Biochemist: The target is a Pseudomonadota protein with an antitoxin Xre/MbcA/ParS-like toxin-binding domain. Its sequence, possibly just one domain, is: MATTGFLHQVISDEGFIAANTLAKVLHITQNDLAEVTGLSRDSVTKSARCKSRSTQARLRDTVEIINRVAEWSGGVGRAFAWFRSQPLPSFGDKTAEDLVKEGRAEAVKAYLARIADGGYA

The starting binder is a nanobody, numbered sequentially along its chain: EVQLVESGGGLVQAGGSLRLSCAASGFTFEFAKMGWYRQAPGKQRVVVASILLGVFTDYANSVKGRFTISRDNAKNTVYLQMNSLKPEDTAVYYCARLASPTSFEADSWGQGTQVTVSS

Computed backbone of the complex, before any changes:
Amino acid sequence: MATTGFLHQVISDEGFIAANTLAKVLHITQNDLAEVTGLSRDSVTKSARCKSRSTQARLRDTVEIINRVAEWSGGVGRAFAWFRSQPLPSFGDKTAEDLVKEGRAEAVKAYLARIADGGYA
Amino acid sequence: EVQLVESGGGLVQAGGSLRLSCAASGFTFEFAKMGWYRQAPGKQRVVVASILLGVFTDYANSVKGRFTISRDNAKNTVYLQMNSLKPEDTAVYYCARLASPTSFEADSWGQGTQVTVSS
């Protein structure tokens, strides 16, 4: 996992995220992945549905947020735990998972960009 | 102006506890990686603990299980709870803002607070 990079493992050469591969890398079931991303079970388990623009957008947002945090946390597992469980006071104690499910992934990405800049005022 | 002001140092017997505080100003505290460093006499300043995003903590092996870093974003303060202190923990302890989430290089330092652990 660490030797190949998270994005490289879950994004195919064609640019699609394979939901079954993502679930395996995160050590969860496909049903759990549907819950985490706010996607229907069919969107995650059926190949044609998984490749839809809206499903891929949600999967990509999830993966990009986890990947950015994994660069800082030392691993995808710690980043995923943060994604699911850490309340964010700037967002009324919602988690990154909550925000992505609400369609607010860009707010999470902007938050992480501020952290990447080291807290400059 | 970035300012970091440490407090809470002092003389303590081995096995005792101290809590260090660092009041921060001049930057957006919530978004910064913060750390505690220490410098024993004649030695290089080394990282003791760091904290990012409130939960990503790292510790030097010599202090794991005994020291806990935490932060209070509402008070712009980072803490180091030091338990089971040993004479080898004697050092000047420095609060630091780290240059980036992945860096171990500080870009700002406090003036330091002396911790002395007697046997």

Where does it sit?

Structural biologist: On a surface of helices and loops. Binder Leu52, Leu53 and Phe56 in CDR2 and Pro101 and Thr102 in CDR3 cover a largely hydrophobic patch around target Trp72, Trp82 and Ile115. In CDR1, Phe31 lies against target Tyr111, Arg114 and Ile115, while Thr28 and Glu30 hydrogen-bond to target Gly119 and Ser90, respectively. All structures and outcomes here are computed predictions about the interface, not measurements.

Biochemist: The starting design is our first reference. Is Gly26→Glu + Arg97→Phe an improvement?

Structural biologist: No, it's predicted to be on par, so the reference stays. Phe97 rests against target Gly118 and Tyr120, which arginine only grazes, and position 26 makes no lasting contact either way. Binder Glu30 gains contacts with target Ser90 and Tyr111, but Thr28 loses its backbone hydrogen bond, so the changes may cancel.

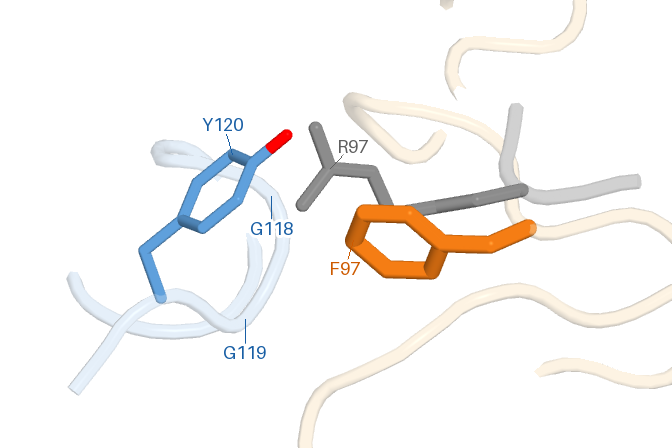
Arg97→Phe near target Gly118 and Tyr120, with the old side chain gray, the new one orange and target residues blue. The close-ups each come from a single predicted structure, whose polar contacts are dashed; a bond that most other predictions lack is treated as absent in the text.

Biochemist: Does Leu53→Met give the target a stronger partner?

Structural biologist: Yes, a stronger one in the prediction. Methionine keeps leucine's contacts with target Trp72, Trp82 and Ile115 and also reaches Val69. Its longer, flexible chain probably fills this hydrophobic patch more fully. This becomes the reference.

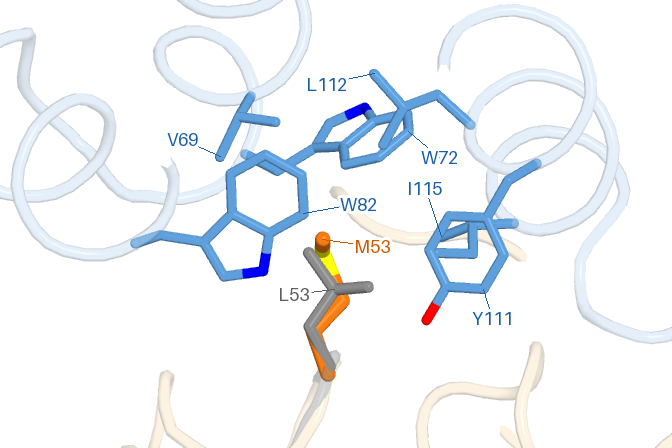
Leu53→Met among target Val69, Trp72, Trp82 and Ile115.

Biochemist: If the binder carried Phe27→Gln + Ala32→Arg + Leu52→Trp + Met53→Asp, would binding get stronger?

Structural biologist: No, it's expected to weaken sharply. The variant has no reliable placement, so its contacts are unknown. In the reference, Phe27 and Ala32 only brush the target, Leu52 meets target Trp72, and Met53 occupies the hydrophobic patch. Burying a charge there is a plausible cost, though no swap is isolated.

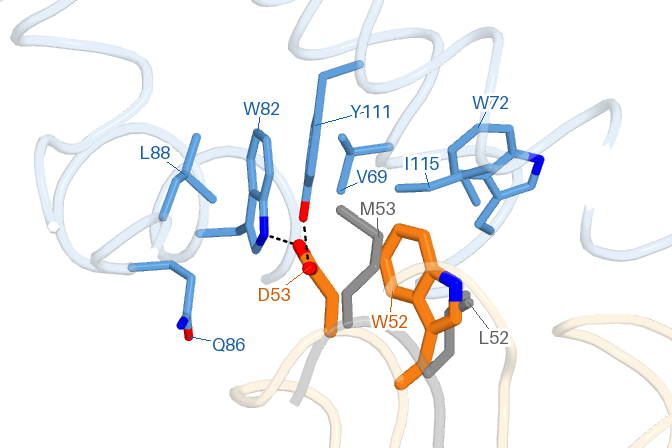
Met53→Asp and Leu52→Trp near target Trp72, Trp82 and Ile115.

Biochemist: How would Phe31→Tyr + Ala32→Gly + Met53→Leu + Thr102→Phe fare?

Structural biologist: Likely far worse than the reference. Tyr31 adds target Gly119 to its neighbours, Gly32 stays marginal, Leu53 keeps methionine's partners, and Phe102 presses on target Glu71 and Trp72, which threonine just skims. These contacts don't explain so large a drop.

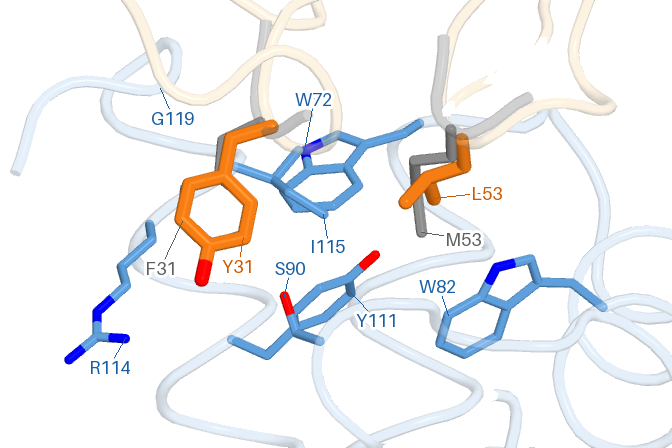
Met53→Leu and Phe31→Tyr with target Trp72, Trp82, Tyr111 and Arg114.

Biochemist: Can Glu30→Trp be regarded as beneficial?

Structural biologist: No, it's predicted to be severely detrimental, leaving the binding position uncertain. Glu30 hydrogen-bonds to target Ser90. A bulky indole cannot accept hydrogen bonds as a carboxylate does, and may not fit beside that loop.

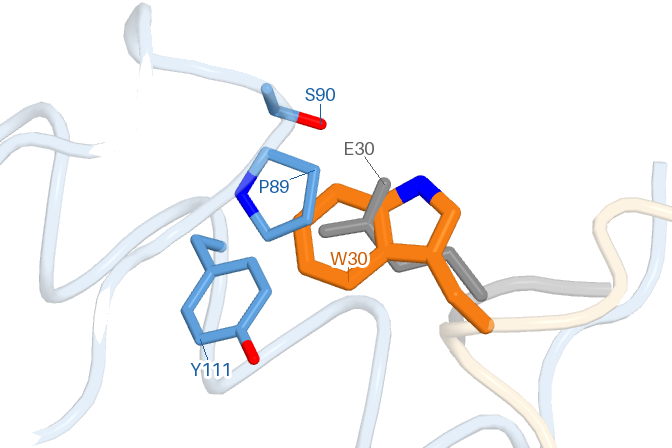
Glu30→Trp beside target Pro89, Ser90 and Tyr111.

Biochemist: True or false: Ala32→Ser + Thr57→Asp would favor binding.

Structural biologist: False; the pair is computed to disfavor it. Before and after, position 32 only grazes target Gly118 and Gly119, and position 57 target Arg78. The backbone bond from binder Thr28 to target Gly119 disappears, but that also happens in the first step without a net penalty, so the cause is unclear.

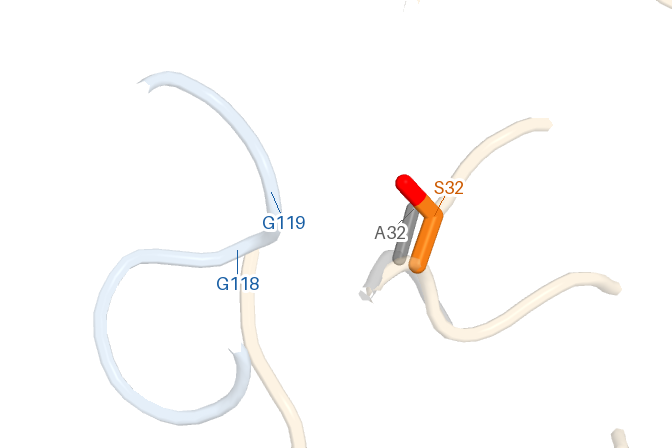
Ala32→Ser next to target Gly118 and Gly119.

Biochemist: Is Glu30→Tyr + Phe56→Asp an improvement over the reference?

Structural biologist: No, it's a large predicted setback, with no dependable model of the complex. The swaps remove both the carboxylate that bonds to target Ser90 and the ring lying against target Val69, Ser73, Arg78 and Trp82. Either loss could be responsible.

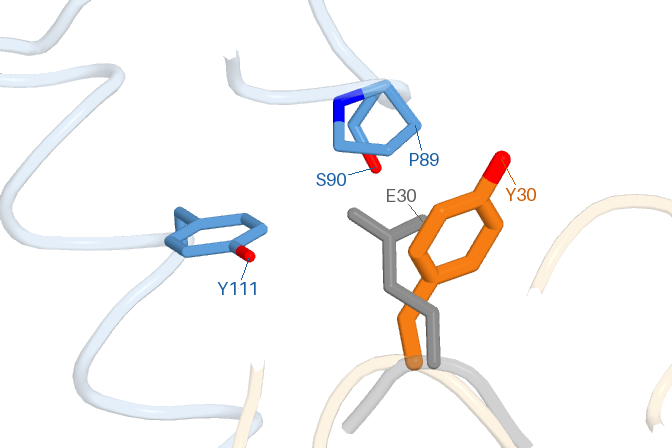
Glu30→Tyr, overlaid on the earlier design's pose, near target Pro89, Ser90 and Tyr111.

Biochemist: Would Phe31→Glu + Gly54→Asp make a stronger partner?

Structural biologist: Yes, the model favors it, and it becomes the reference. Glu31 gives up the ring's contact with target Tyr111, stays against Arg114 and Ile115, and forms a salt bridge with that arginine. Asp54 hydrogen-bonds to target Gln86, where glycine has no stable contact. Both acids find suitable polar partners, so either or both may supply the gain.

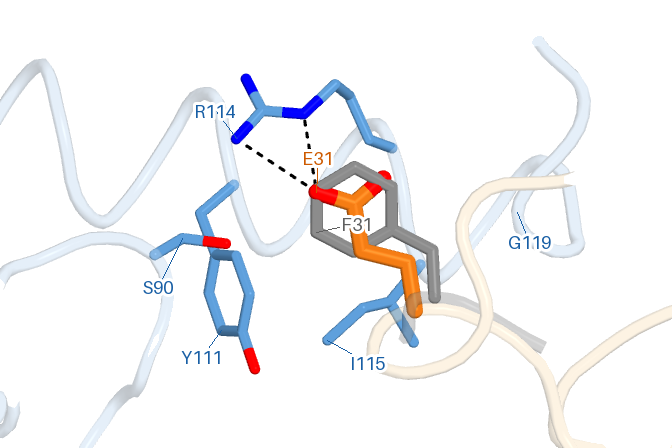
Phe31→Glu with target Tyr111, Arg114 and Ile115.

Biochemist: With Asp54→Tyr + Val55→Ile + Thr102→Ile + Asp107→Thr, would binding get stronger?

Structural biologist: No, predicted binding weakens greatly, and the binder can't be placed with confidence. Val55 and Thr102 touch the target only lightly in the reference, whereas Asp54 and Asp107 hydrogen-bond to target Gln86 and Tyr120, respectively. Removing those acids may be the larger cost.

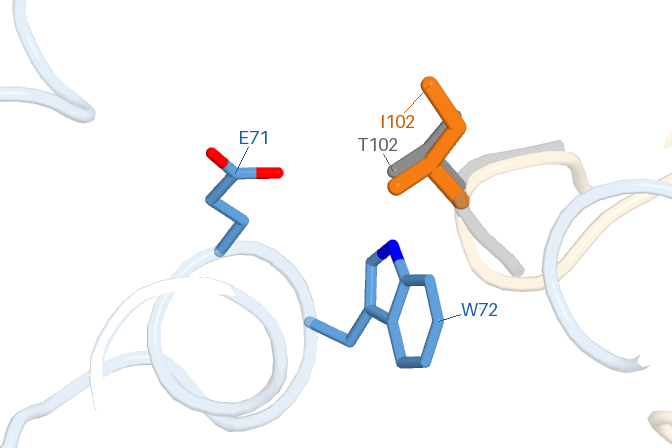
Thr102→Ile, overlaid on the earlier design's pose, beside target Glu71 and Trp72.

Biochemist: Were the binder to carry Thr102→Leu alone, how would it fare?

Structural biologist: Likely worse than the reference. Threonine skims target Glu71 and Trp72, while leucine settles against the tryptophan. That looks chemically reasonable, so the contacts don't account for the loss.

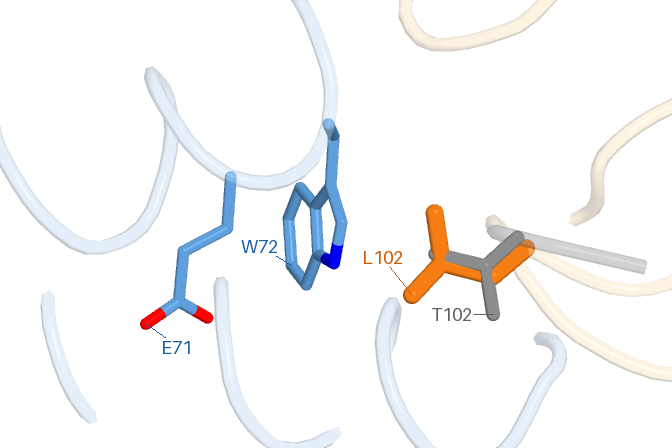
Thr102→Leu beside target Glu71 and Trp72.

Biochemist: Is Phe56→Trp + Asp107→Glu beneficial for engaging the target?

Structural biologist: No, it's modelled as highly detrimental. Trp56 keeps phenylalanine's partners, but Glu107 loses aspartate's hydrogen bond to target Tyr120. Binder Met53 also loses target Val69, and Asp54 its bond to target Gln86, although Arg97 gains one to the backbone of target Gly118. The larger side chains may shift the fit, conservative as both swaps look.

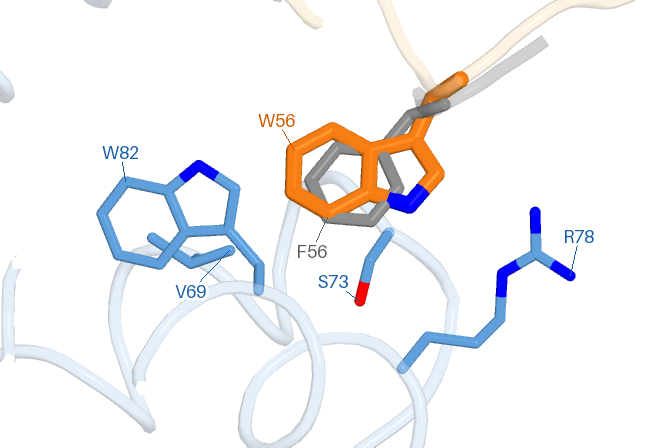
Phe56→Trp among target Val69, Ser73, Arg78 and Trp82.

Biochemist: True or false: Met53→Leu + Ala99→Lys + Ser100→Gly + Thr102→Leu would favor binding.

Structural biologist: True, by prediction, and all four carry into the new reference. Leu53 trades target Val69 for Tyr111, Leu102 leans on target Trp72, and Lys99 and Gly100, like their predecessors, make only glancing contact. Binder Glu30 gains packing against target Tyr111, while Thr28 loses its backbone bond. Each leucine is the poorer choice when compared singly in earlier steps, so context seems to matter. Perhaps glycine lets CDR3 adjust, or lysine complements nearby target Asp117, but neither is isolated.

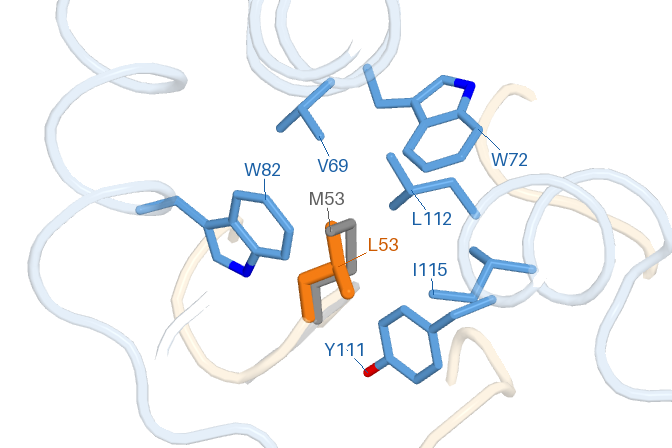
Met53→Leu among target Val69, Trp72, Trp82, Tyr111 and Ile115.

Biochemist: Does Phe104→Leu improve on that?

Structural biologist: No, it's computed to be on par. Neither side chain has a persistent contact with the target, which probably explains the indifference. The reference keeps Phe104.

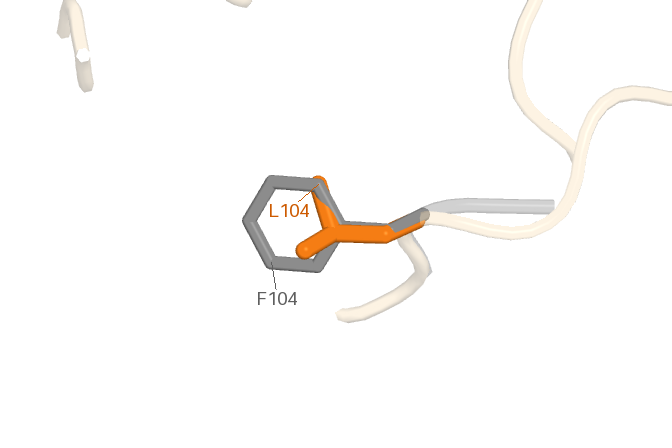
Phe104→Leu, with no target residue close enough to be drawn.

Biochemist: Does Thr28→Tyr + Asp54→His give the target a stronger partner?

Structural biologist: No, a much weaker one is predicted. Tyr28 reaches target Tyr120 and Ala121 from a previously disengaged position. His54 lies against target Gln86 and Pro89 but lacks aspartate's hydrogen bond to Gln86. The added packing may not repay that loss, though the tyrosine could carry its own cost.

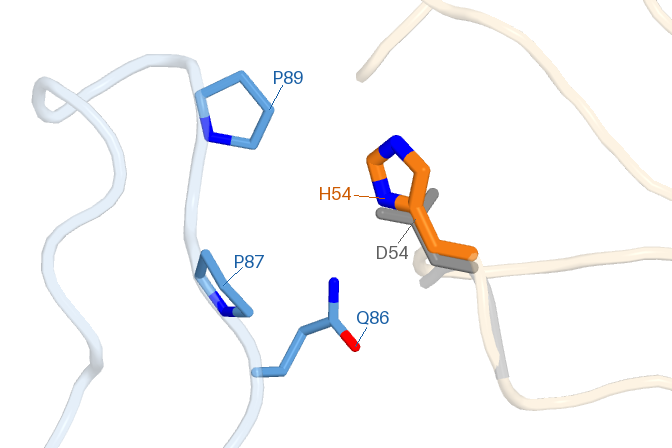
Asp54→His near target Gln86, Pro87 and Pro89.

Biochemist: If the binder carried Asp54→Gly + Ala106→Pro, would binding strengthen?

Structural biologist: No, it's expected to weaken instead. Gly54 only brushes target Gln86, and position 106 has no stable contact before or after. The missing hydrogen bond to Gln86 is again a suspect, although proline might also alter CDR3's shape.

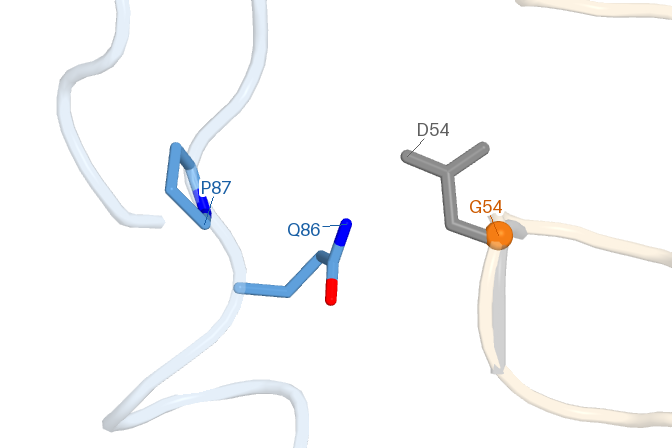
Asp54→Gly beside target Gln86 and Pro87.

Biochemist: How would Glu30→Thr + Leu53→Asp + Arg97→Thr + Pro101→Leu fare against the reference?

Structural biologist: Likely far worse, with no trustworthy arrangement of the complex. Arg97 has no steady partner in the reference, but Glu30 hydrogen-bonds to target Ser90 and Tyr111, Leu53 fills the hydrophobic patch, and Pro101 sits against target Trp72, Ile115 and Ala116. Disturbing all three probably removes too much support.

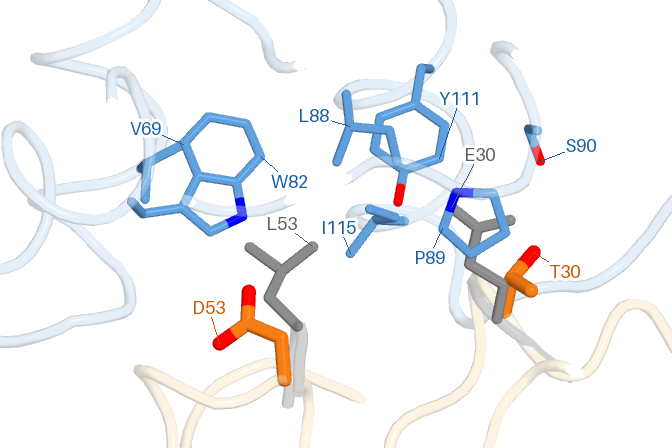
Leu53→Asp and Glu30→Thr with target Trp82, Ser90, Tyr111 and Ile115.

Biochemist: Which design is best overall?

Structural biologist: The reference from step twelve, predicted to bind far better than the start. It carries Phe31→Glu + Gly54→Asp + Ala99→Lys + Ser100→Gly + Thr102→Leu, with position 53 back at leucine: EVQLVESGGGLVQAGGSLRLSCAASGFTFEEAKMGWYRQAPGKQRVVVASILLDVFTDYANSVKGRFTISRDNAKNTVYLQMNSLKPEDTAVYYCARLKGPLSFEADSWGQGTQVTVSS

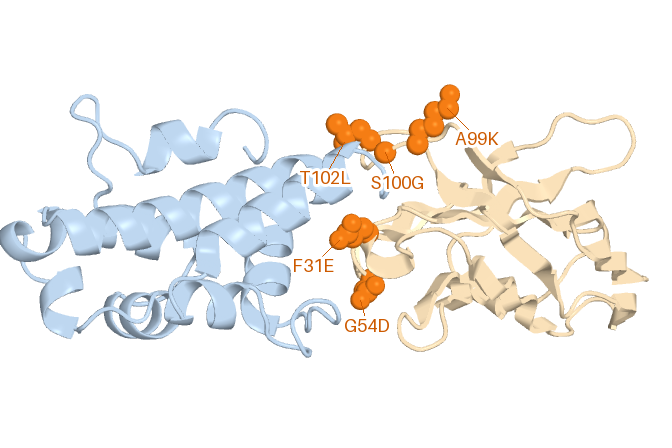
The whole final complex, with the target pale blue, the binder pale orange and side chains that differ from the start as orange spheres.

Biochemist: So what does this target want from a binder?

Structural biologist: The predictions favor a hydrophobic centre with acidic residues around it. Binder Leu52, Leu53, Phe56 and Pro101 cover the patch around target Trp72, Trp82 and Ile115, and methionine also suits position 53. Around them, Glu30 bonds to target Ser90 and Tyr111, Glu31 pairs with target Arg114, and Asp54 bonds to target Gln86. Asp107 seems worth keeping too, while Leu102 appears in an improved design only alongside Leu53, Lys99 and Gly100.

They disfavor designs with aspartate at 53 or 56, an aromatic residue at 30, or a replacement for Asp54, though of these only Glu30→Trp is seen alone. Extra bulk and contact are no guarantee of a gain: the favored designs keep nonpolar side chains on the target's tryptophans and place carboxylates where a polar partner is within reach.